Researcher: The target is a DUF4440 domain-containing protein from Francisella, or possibly one domain of it.

Target sequence: MKKIIIVIASMLIALTANATGDCSNKSFNDIKSKARQMEQAWDSADVEKVVSFYADDFIYMSGGKPYTTKNAVLKHYVDGFAANSSGKRDMGKLKLNYQYCRNLDQNYQLVILKFIWTSSDGKVASGHDLLVWHKDSKGDYEIIVDFPQ

Starting nanobody, numbered sequentially: QVQLQESGGGLVQAGDSLRLSCAASGRTDDIEAMGWFRQAPGKEREFVAGIYLLFGGTHYADFVKGRFTISRDNVKNTVYLQMNSLKPEDTAVYYCAASLNFIRLIREEKYAYWGQGTQVTVSS

In silico complex, binder last:
Amino acid sequence: MKKIIIVIASMLIALTANATGDCSNKSFNDIKSKARQMEQAWDSADVEKVVSFYADDFIYMSGGKPYTTKNAVLKHYVDGFAANSSGKRDMGKLKLNYQYCRNLDQNYQLVILKFIWTSSDGKVASGHDLLVWHKDSKGDYEIIVDFPQ
Amino acid sequence: QVQLQESGGGLVQAGDSLRLSCAASGRTDDIEAMGWFRQAPGKEREFVAGIYLLFGGTHYADFVKGRFTISRDNVKNTVYLQMNSLKPEDTAVYYCAASLNFIRLIREEKYAYWGQGTQVTVSS
Repeated sequence: MKKIIIVIASMLIALTANATGDCSNKSFNDIKSKARQMEQAWDSADVEKVVSFYADDFIYMSGGKPYTTKNAVLKHYVDGFAANSSGKRDMGKLKLNYQYCRNLDQNYQLVILKFIWTSSDGKVASGHDLLVWHKDSKGDYEIIVDFPQ
Repeated sequence: QVQLQESGGGLVQAGDSLRLSCAASGRTDDIEAMGWFRQAPGKEREFVAGIYLLFGGTHYADFVKGRFTISRDNVKNTVYLQMNSLKPEDTAVYYCAASLNFIRLIREEKYAYWGQGTQVTVSS
């Protein structure tokens, strides 16, 4: 018992130190800036701008259903948030808290984030999301994988 | 295929206004984004303004500073650039561009279709 507990604790400490990426590292500043822009686009119900952060050849999995076109993702979002009679849409507020960040190589970065969504009437939903960002030939990042849990 | 035709360019004095038009034809139902770019002699082409056609979200270059407004008329398949308080440094050929996808509007290389351009000349 005592020897097994010591080994487990050592393994847990080593796993947390090695498995968690440091999102405070400067190398993640560009994709953290993208997260802020996506939050702002969401909060203003600019769904077209939200989906514009995806690469042309991305994969998005939500609720067990794959989405591989920006039109399909856009429709997925607008079906979830009705516009009023004047065409105004309220999508609540979205917060994207980057928890784990890792350079896969010089052009690919992996993120595990916690999202927190708050409706205008105060309901809260949260979950985790896996993103893979790809830096294109112009040095700009686009999402190639989006897999919310 | 998408074809784009710009109009409304010309010679004006500093402080004047102009309205550019870009009429789209062909596969107009498939256009998701349109933008205006400009190129002065000896300079690289640069983003001016863009708009999404589905819900009308817009983006402007920093140098616009509220002087230019992009708008759309989906019935006419036309996008407009209202240019107010024109300056000599706004002298350029203005190009209309279109994409069949929801792109980041500032990304010139993401636009697949381009017009021939219209000259805007602002004299001091």

Modeller: All structures and effects described here come from computational predictions, not measurements.

Researcher: What do the swaps N101S and E109D do in the nanobody's CDR3?

Modeller: They are predicted to strengthen binding, giving us the current lead. Serine gives up N101's hydrogen bond to target D56 and only grazes D56 and K70. The shorter D109 still rests against target K138 but no longer sits close to D136, and binder R107 gains contact with K138. Less repulsion between acids may explain the gain, though neither swap is tested alone.

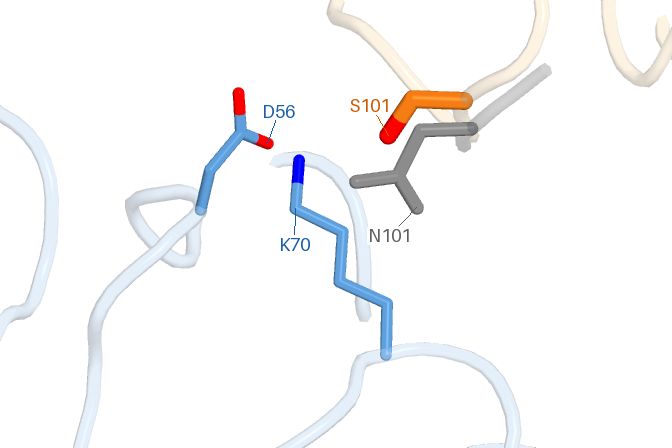
N101S near target D56 and K70, with the old side chain gray, the new one orange and target residues blue. The close-ups each come from a single predicted structure, whose polar contacts are dashed; only those that persist from model to model count as bonds in the text.

Researcher: What about F102D with R104F, also in CDR3?

Modeller: That pair is expected to hurt badly, so it is dropped. F102 lies against the target's helical residues E48, V51, K70 and L74. R104 forms a salt bridge with target D140 and a hydrogen bond to the backbone of Y141. The variant has no reliable docking, but an acid beside E48 and a ring unable to pair with D140 are both plausible causes.

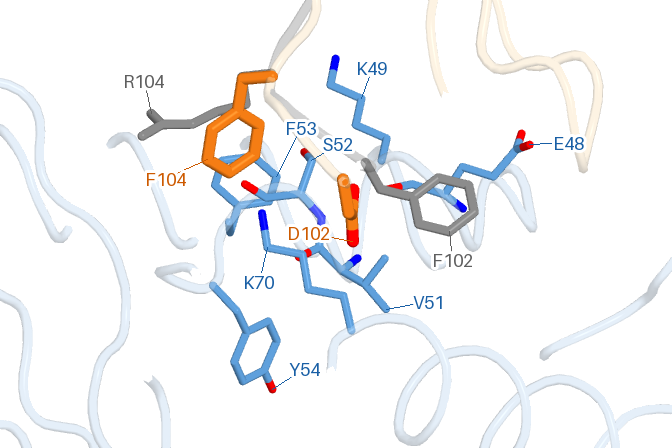
F102D and R104F laid onto the lead's pose, near target E48, V51, S52, F53 and K70.

Researcher: And G57R in CDR2, together with S101G?

Modeller: The calculation disfavors them, and the lead stands. G57's backbone hydrogen bond to target E48 is lost, while arginine instead reaches the backbone of S44 and leans on D46. G101 makes no consistent contact. Binder F55 newly meets target V47, but these additions apparently cannot offset the lost bond or a more flexible CDR3.

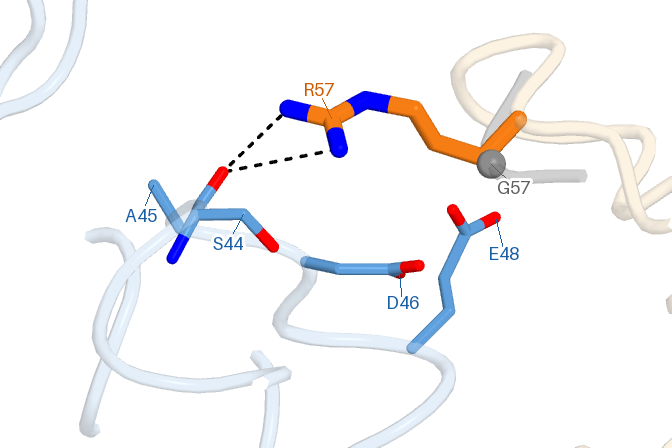
G57R with target S44, A45, D46 and E48.

Researcher: How does S101V fare with K110G?

Modeller: This step is predicted to weaken binding greatly, leaving the lead unchanged. S101 only brushes the target, whereas K110 forms a salt bridge with E142 on a target strand. Glycine removes that charge, and branched valine might strain the loop. With no dependable complex, both remain guesses.

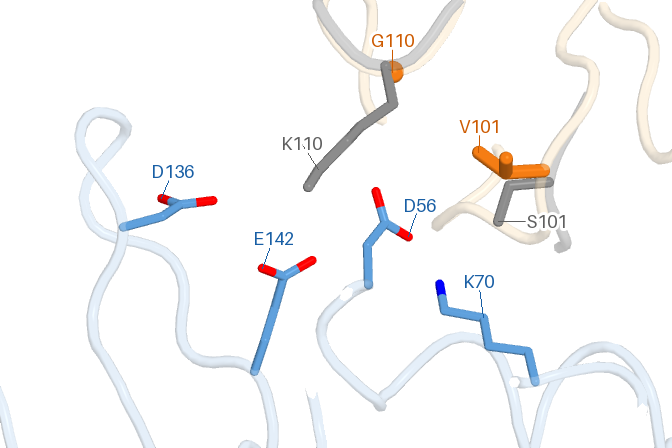
S101V and K110G laid onto the lead's pose, near target D56, K70, D136 and E142.

Researcher: Suppose the swaps are F102R and R104Y?

Modeller: They are strongly disfavored and are not kept. No convincing placement emerges. Arginine would bring a charge against the greasy V51 and L74 of the target, close to K70, while tyrosine cannot replace R104's salt bridge to D140. Exchanging the places of ring and charge seems to suit neither surface.

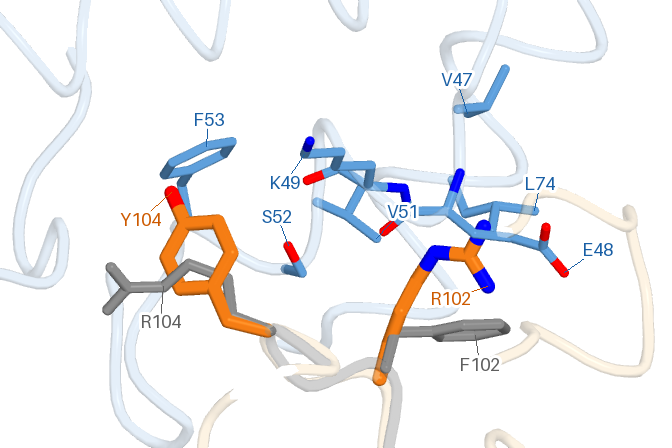
F102R and R104Y laid onto the lead's pose, near target E48, V51, S52, F53 and L74.

Researcher: What happens with E32F in CDR1 and F102Y?

Modeller: These are expected to help, and both enter the current lead. E32 only skims target N71, whereas phenylalanine settles against it. Y102 retains the old ring's packing and its backbone hydrogen bond to target K70. Binder L54 does lose contact with L74, and G57 its bond to E48. Better coverage of N71 may outweigh that, but the credit belongs to the pair.

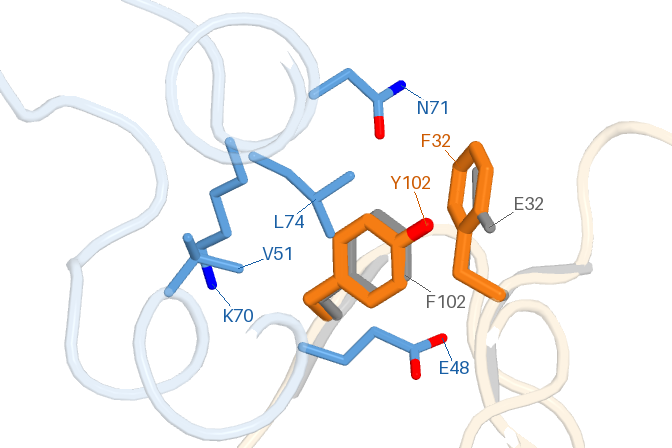
F102Y and E32F with target E48, V51, K70, N71 and L74.

Researcher: What of Y52F and L53I in CDR2?

Modeller: They are predicted to impair binding severely, so the lead stays. Binder Y52 rests on target E48 and K49 and hydrogen-bonds to target S52, while L53 hardly reaches E48. The variant cannot be placed reliably. Losing the tyrosine hydroxyl could matter, or isoleucine's branching could distort the loop that holds E48.

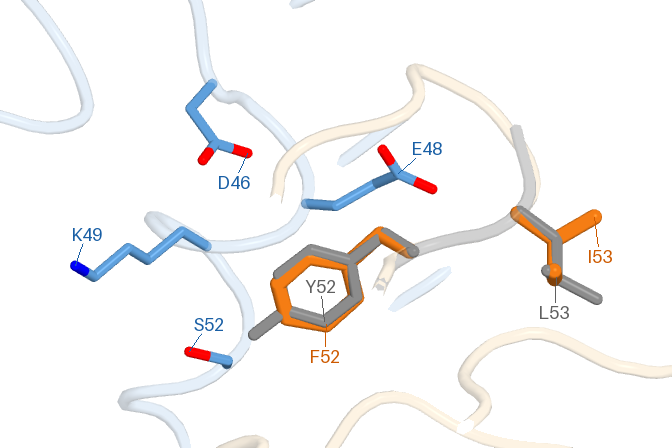
Y52F and L53I laid onto the lead's pose, near target D46, E48, K49 and S52.

Researcher: And Y52N combined with R104K?

Modeller: The calculation heavily disfavors this step, finding no trustworthy complex, and it is discarded. Asparagine lacks the ring that covers target E48 and K49. Lysine keeps the positive charge but not arginine's broad, flat tip, which may suit pairing with D140 beside target S52 and F53. Either change could be responsible.

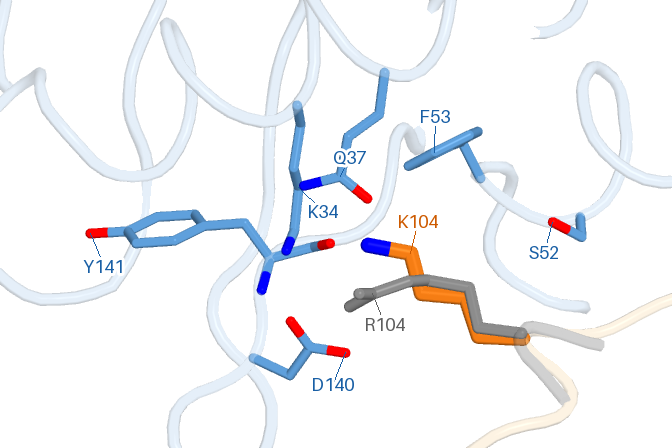
R104K laid onto the lead's pose, near target K34, S52, F53, D140 and Y141.

Researcher: What do I103V and K110E do in CDR3?

Modeller: They are expected to hurt a great deal, and neither is carried forward. I103 has only glancing contact with target S52, but K110E turns a partner of target E142 into a like charge. Repulsion is a reasonable suspect, although there is no credible docking to inspect and valine may contribute.

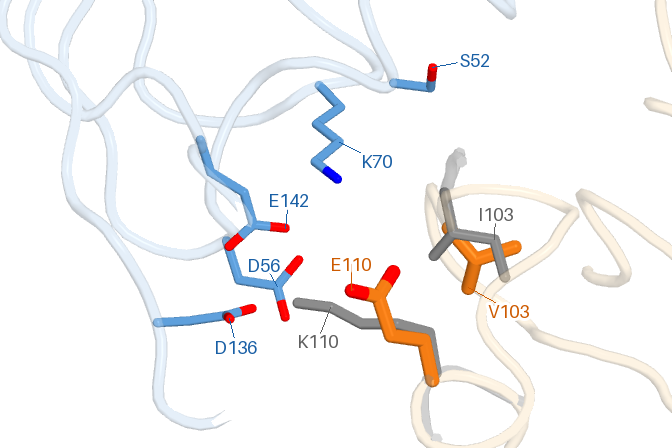
K110E and I103V laid onto the lead's pose, near target S52, D56, D136 and E142.

Researcher: How about L54N in CDR2 with Y102L?

Modeller: Predicted binding weakens sharply, and we keep the lead. Binder L54 bonds to target E48 through its backbone, which asparagine could also do in principle. Leucine at 102 stays hydrophobic but lacks the flat ring lying on target V51 and L74. The known contacts do not clearly explain why the pose becomes so uncertain.

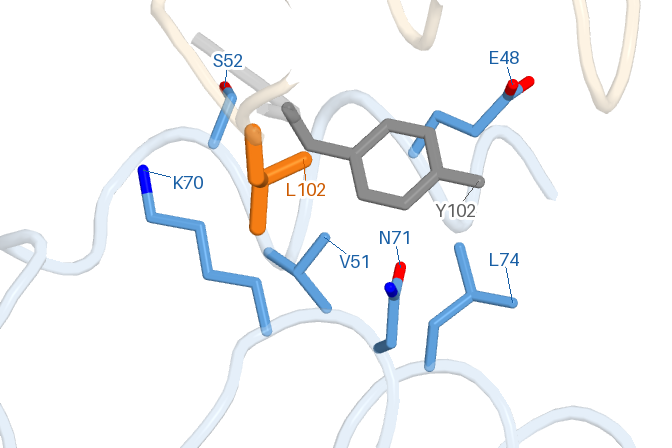
Y102L laid onto the lead's pose, near target E48, V51, K70 and L74.

Researcher: What if L54R accompanies R104S?

Modeller: That is predicted to impair binding greatly and is set aside. Serine is too short and uncharged to replace R104's packing on target F53 and its salt bridge to D140. Arginine at 54 might disturb the backbone bond to E48. Without a settled pose, the effects cannot be separated.

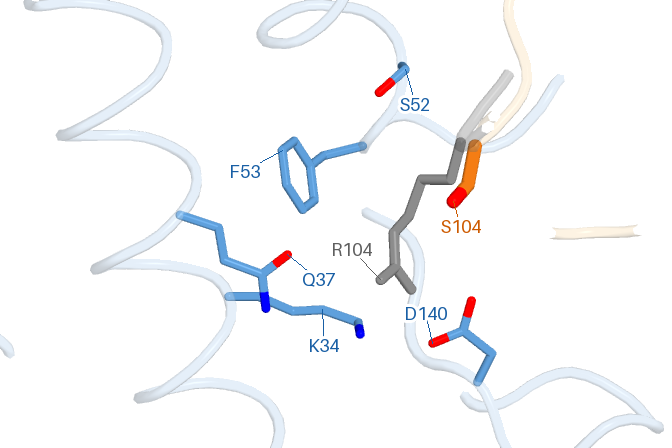
R104S laid onto the lead's pose, near target K34, S52, F53 and D140.

Researcher: And Y102N with R104M?

Modeller: Both are left behind, as the pair is expected to hurt severely. Methionine has roughly arginine's reach but no charge for target D140, and asparagine offers little nonpolar surface to V51 and L74. Weakening these neighboring footholds together may be why no reliable arrangement appears.

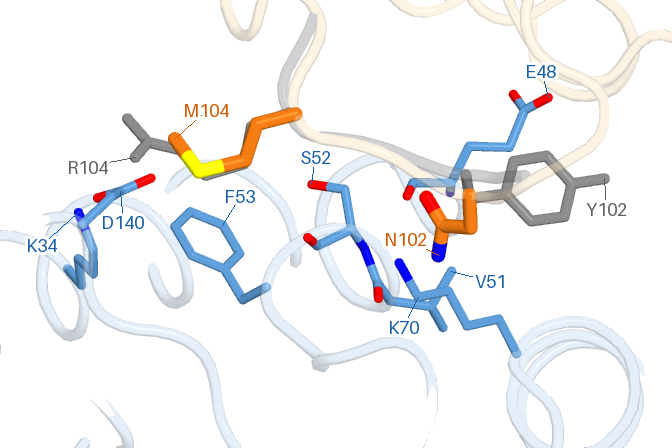
Y102N and R104M laid onto the lead's pose, near target E48, V51, F53, K70 and D140.

Researcher: What comes of L53N and Y102S?

Modeller: They are predicted to weaken binding, so the lead holds. This variant does still dock. N53 grazes target E48 as leucine did. S102 loses the ring's packing, yet keeps the backbone bond to K70 and adds a hydrogen bond to E48's backbone, while binder F55 gains contact with target R89. The ring therefore seems useful, though not indispensable.

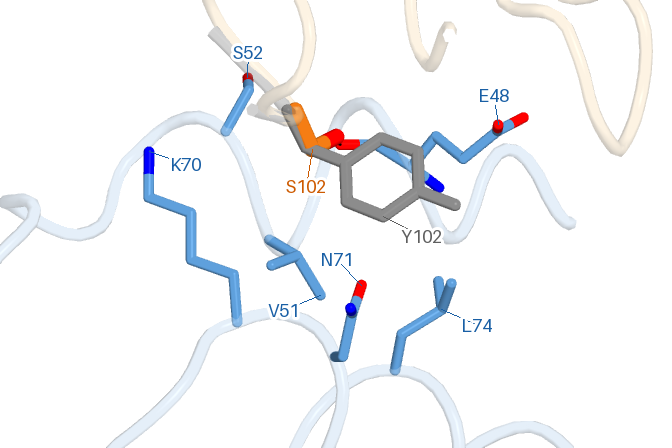
Y102S with target E48, V51, K70 and L74.

Researcher: How do Y52D and L54F fare in CDR2?

Modeller: They are strongly disfavored, with no dependable pose, and are dropped. Aspartate removes Y52's packing and places a negative charge near target E48. Phenylalanine at 54 may crowd the loop whose backbone bonds to that same glutamate. Both explanations are tentative.

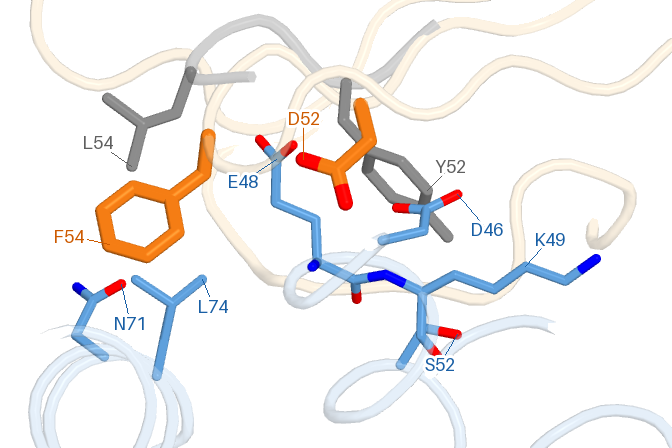
L54F and Y52D laid onto the lead's pose, near target D46, E48, K49 and L74.

Researcher: What about F55L in CDR2 and I103Y in CDR3?

Modeller: This step is predicted to improve binding greatly and becomes the current lead. L55 trades contact with target V78 for V47 while keeping its packing and backbone bond with E48. Binder G56 and G57 also gain backbone bonds to E48. Where I103 only brushed target S52, tyrosine lies against D56 and hydrogen-bonds to it, and R104 regains its bond to Y141's backbone. The smaller leucine may let CDR2 close around E48 while tyrosine secures D56, but their shares are unknown.

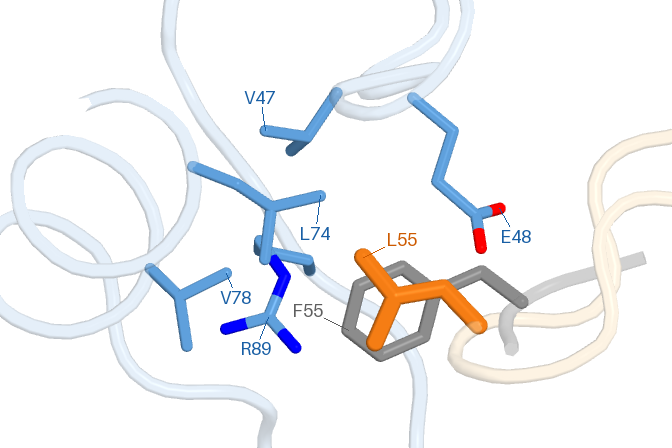
F55L with target V47, E48, L74, V78 and R89.

Researcher: And L55E with Y102E?

Modeller: The pair is expected to hurt badly, so the lead is retained. Both original side chains lie against target E48, with L55 also on V47 and Y102 on V51 and L74. Glutamates would probably repel E48 and cover those nonpolar residues poorly, which fits the absence of a reliable complex.

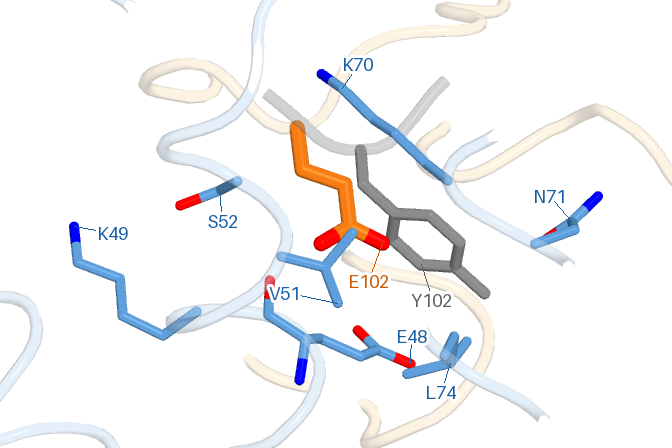
Y102E laid onto the lead's pose, near target E48, V51, K70 and L74.

Researcher: Which design is best overall?

Modeller: The one carrying E32F, F55L, N101S, F102Y, I103Y and E109D. Its interface is confidently modelled, and it is predicted to bind far better than the start.

Final sequence: QVQLQESGGGLVQAGDSLRLSCAASGRTDDIFAMGWFRQAPGKEREFVAGIYLLLGGTHYADFVKGRFTISRDNVKNTVYLQMNSLKPEDTAVYYCAASLSYYRLIREDKYAYWGQGTQVTVSS

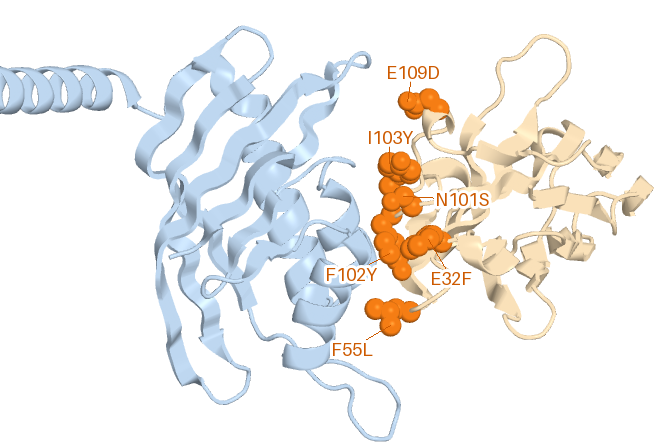
The final complex, with the target pale blue, the binder pale orange and side chains that differ from the start as orange spheres.

Researcher: What does this target want from a binder?

Modeller: The predictions favor surrounding target E48 with backbone hydrogen bonds from binder positions 54 to 57, with leucines at 54 and 55, glycines at 56 and 57, and tyrosine at 52 covering E48 and K49. They favor an aromatic ring at 102 against target V51, K70 and L74, phenylalanine at 32 against N71, and tyrosine at 103 bonding to D56.

The target's acidic D136 and D140 suit arginines at 107 and 104, with a short aspartate at 109 against K138. Lysine at 110 also looks worth keeping, although it has no steady contact in the final complex.

The predictions argue against acids near E48 or E142, against removing the ring at 102, and against replacing Y52, L54 or R104. Because every swap comes with a partner, these preferences for individual positions remain inferences.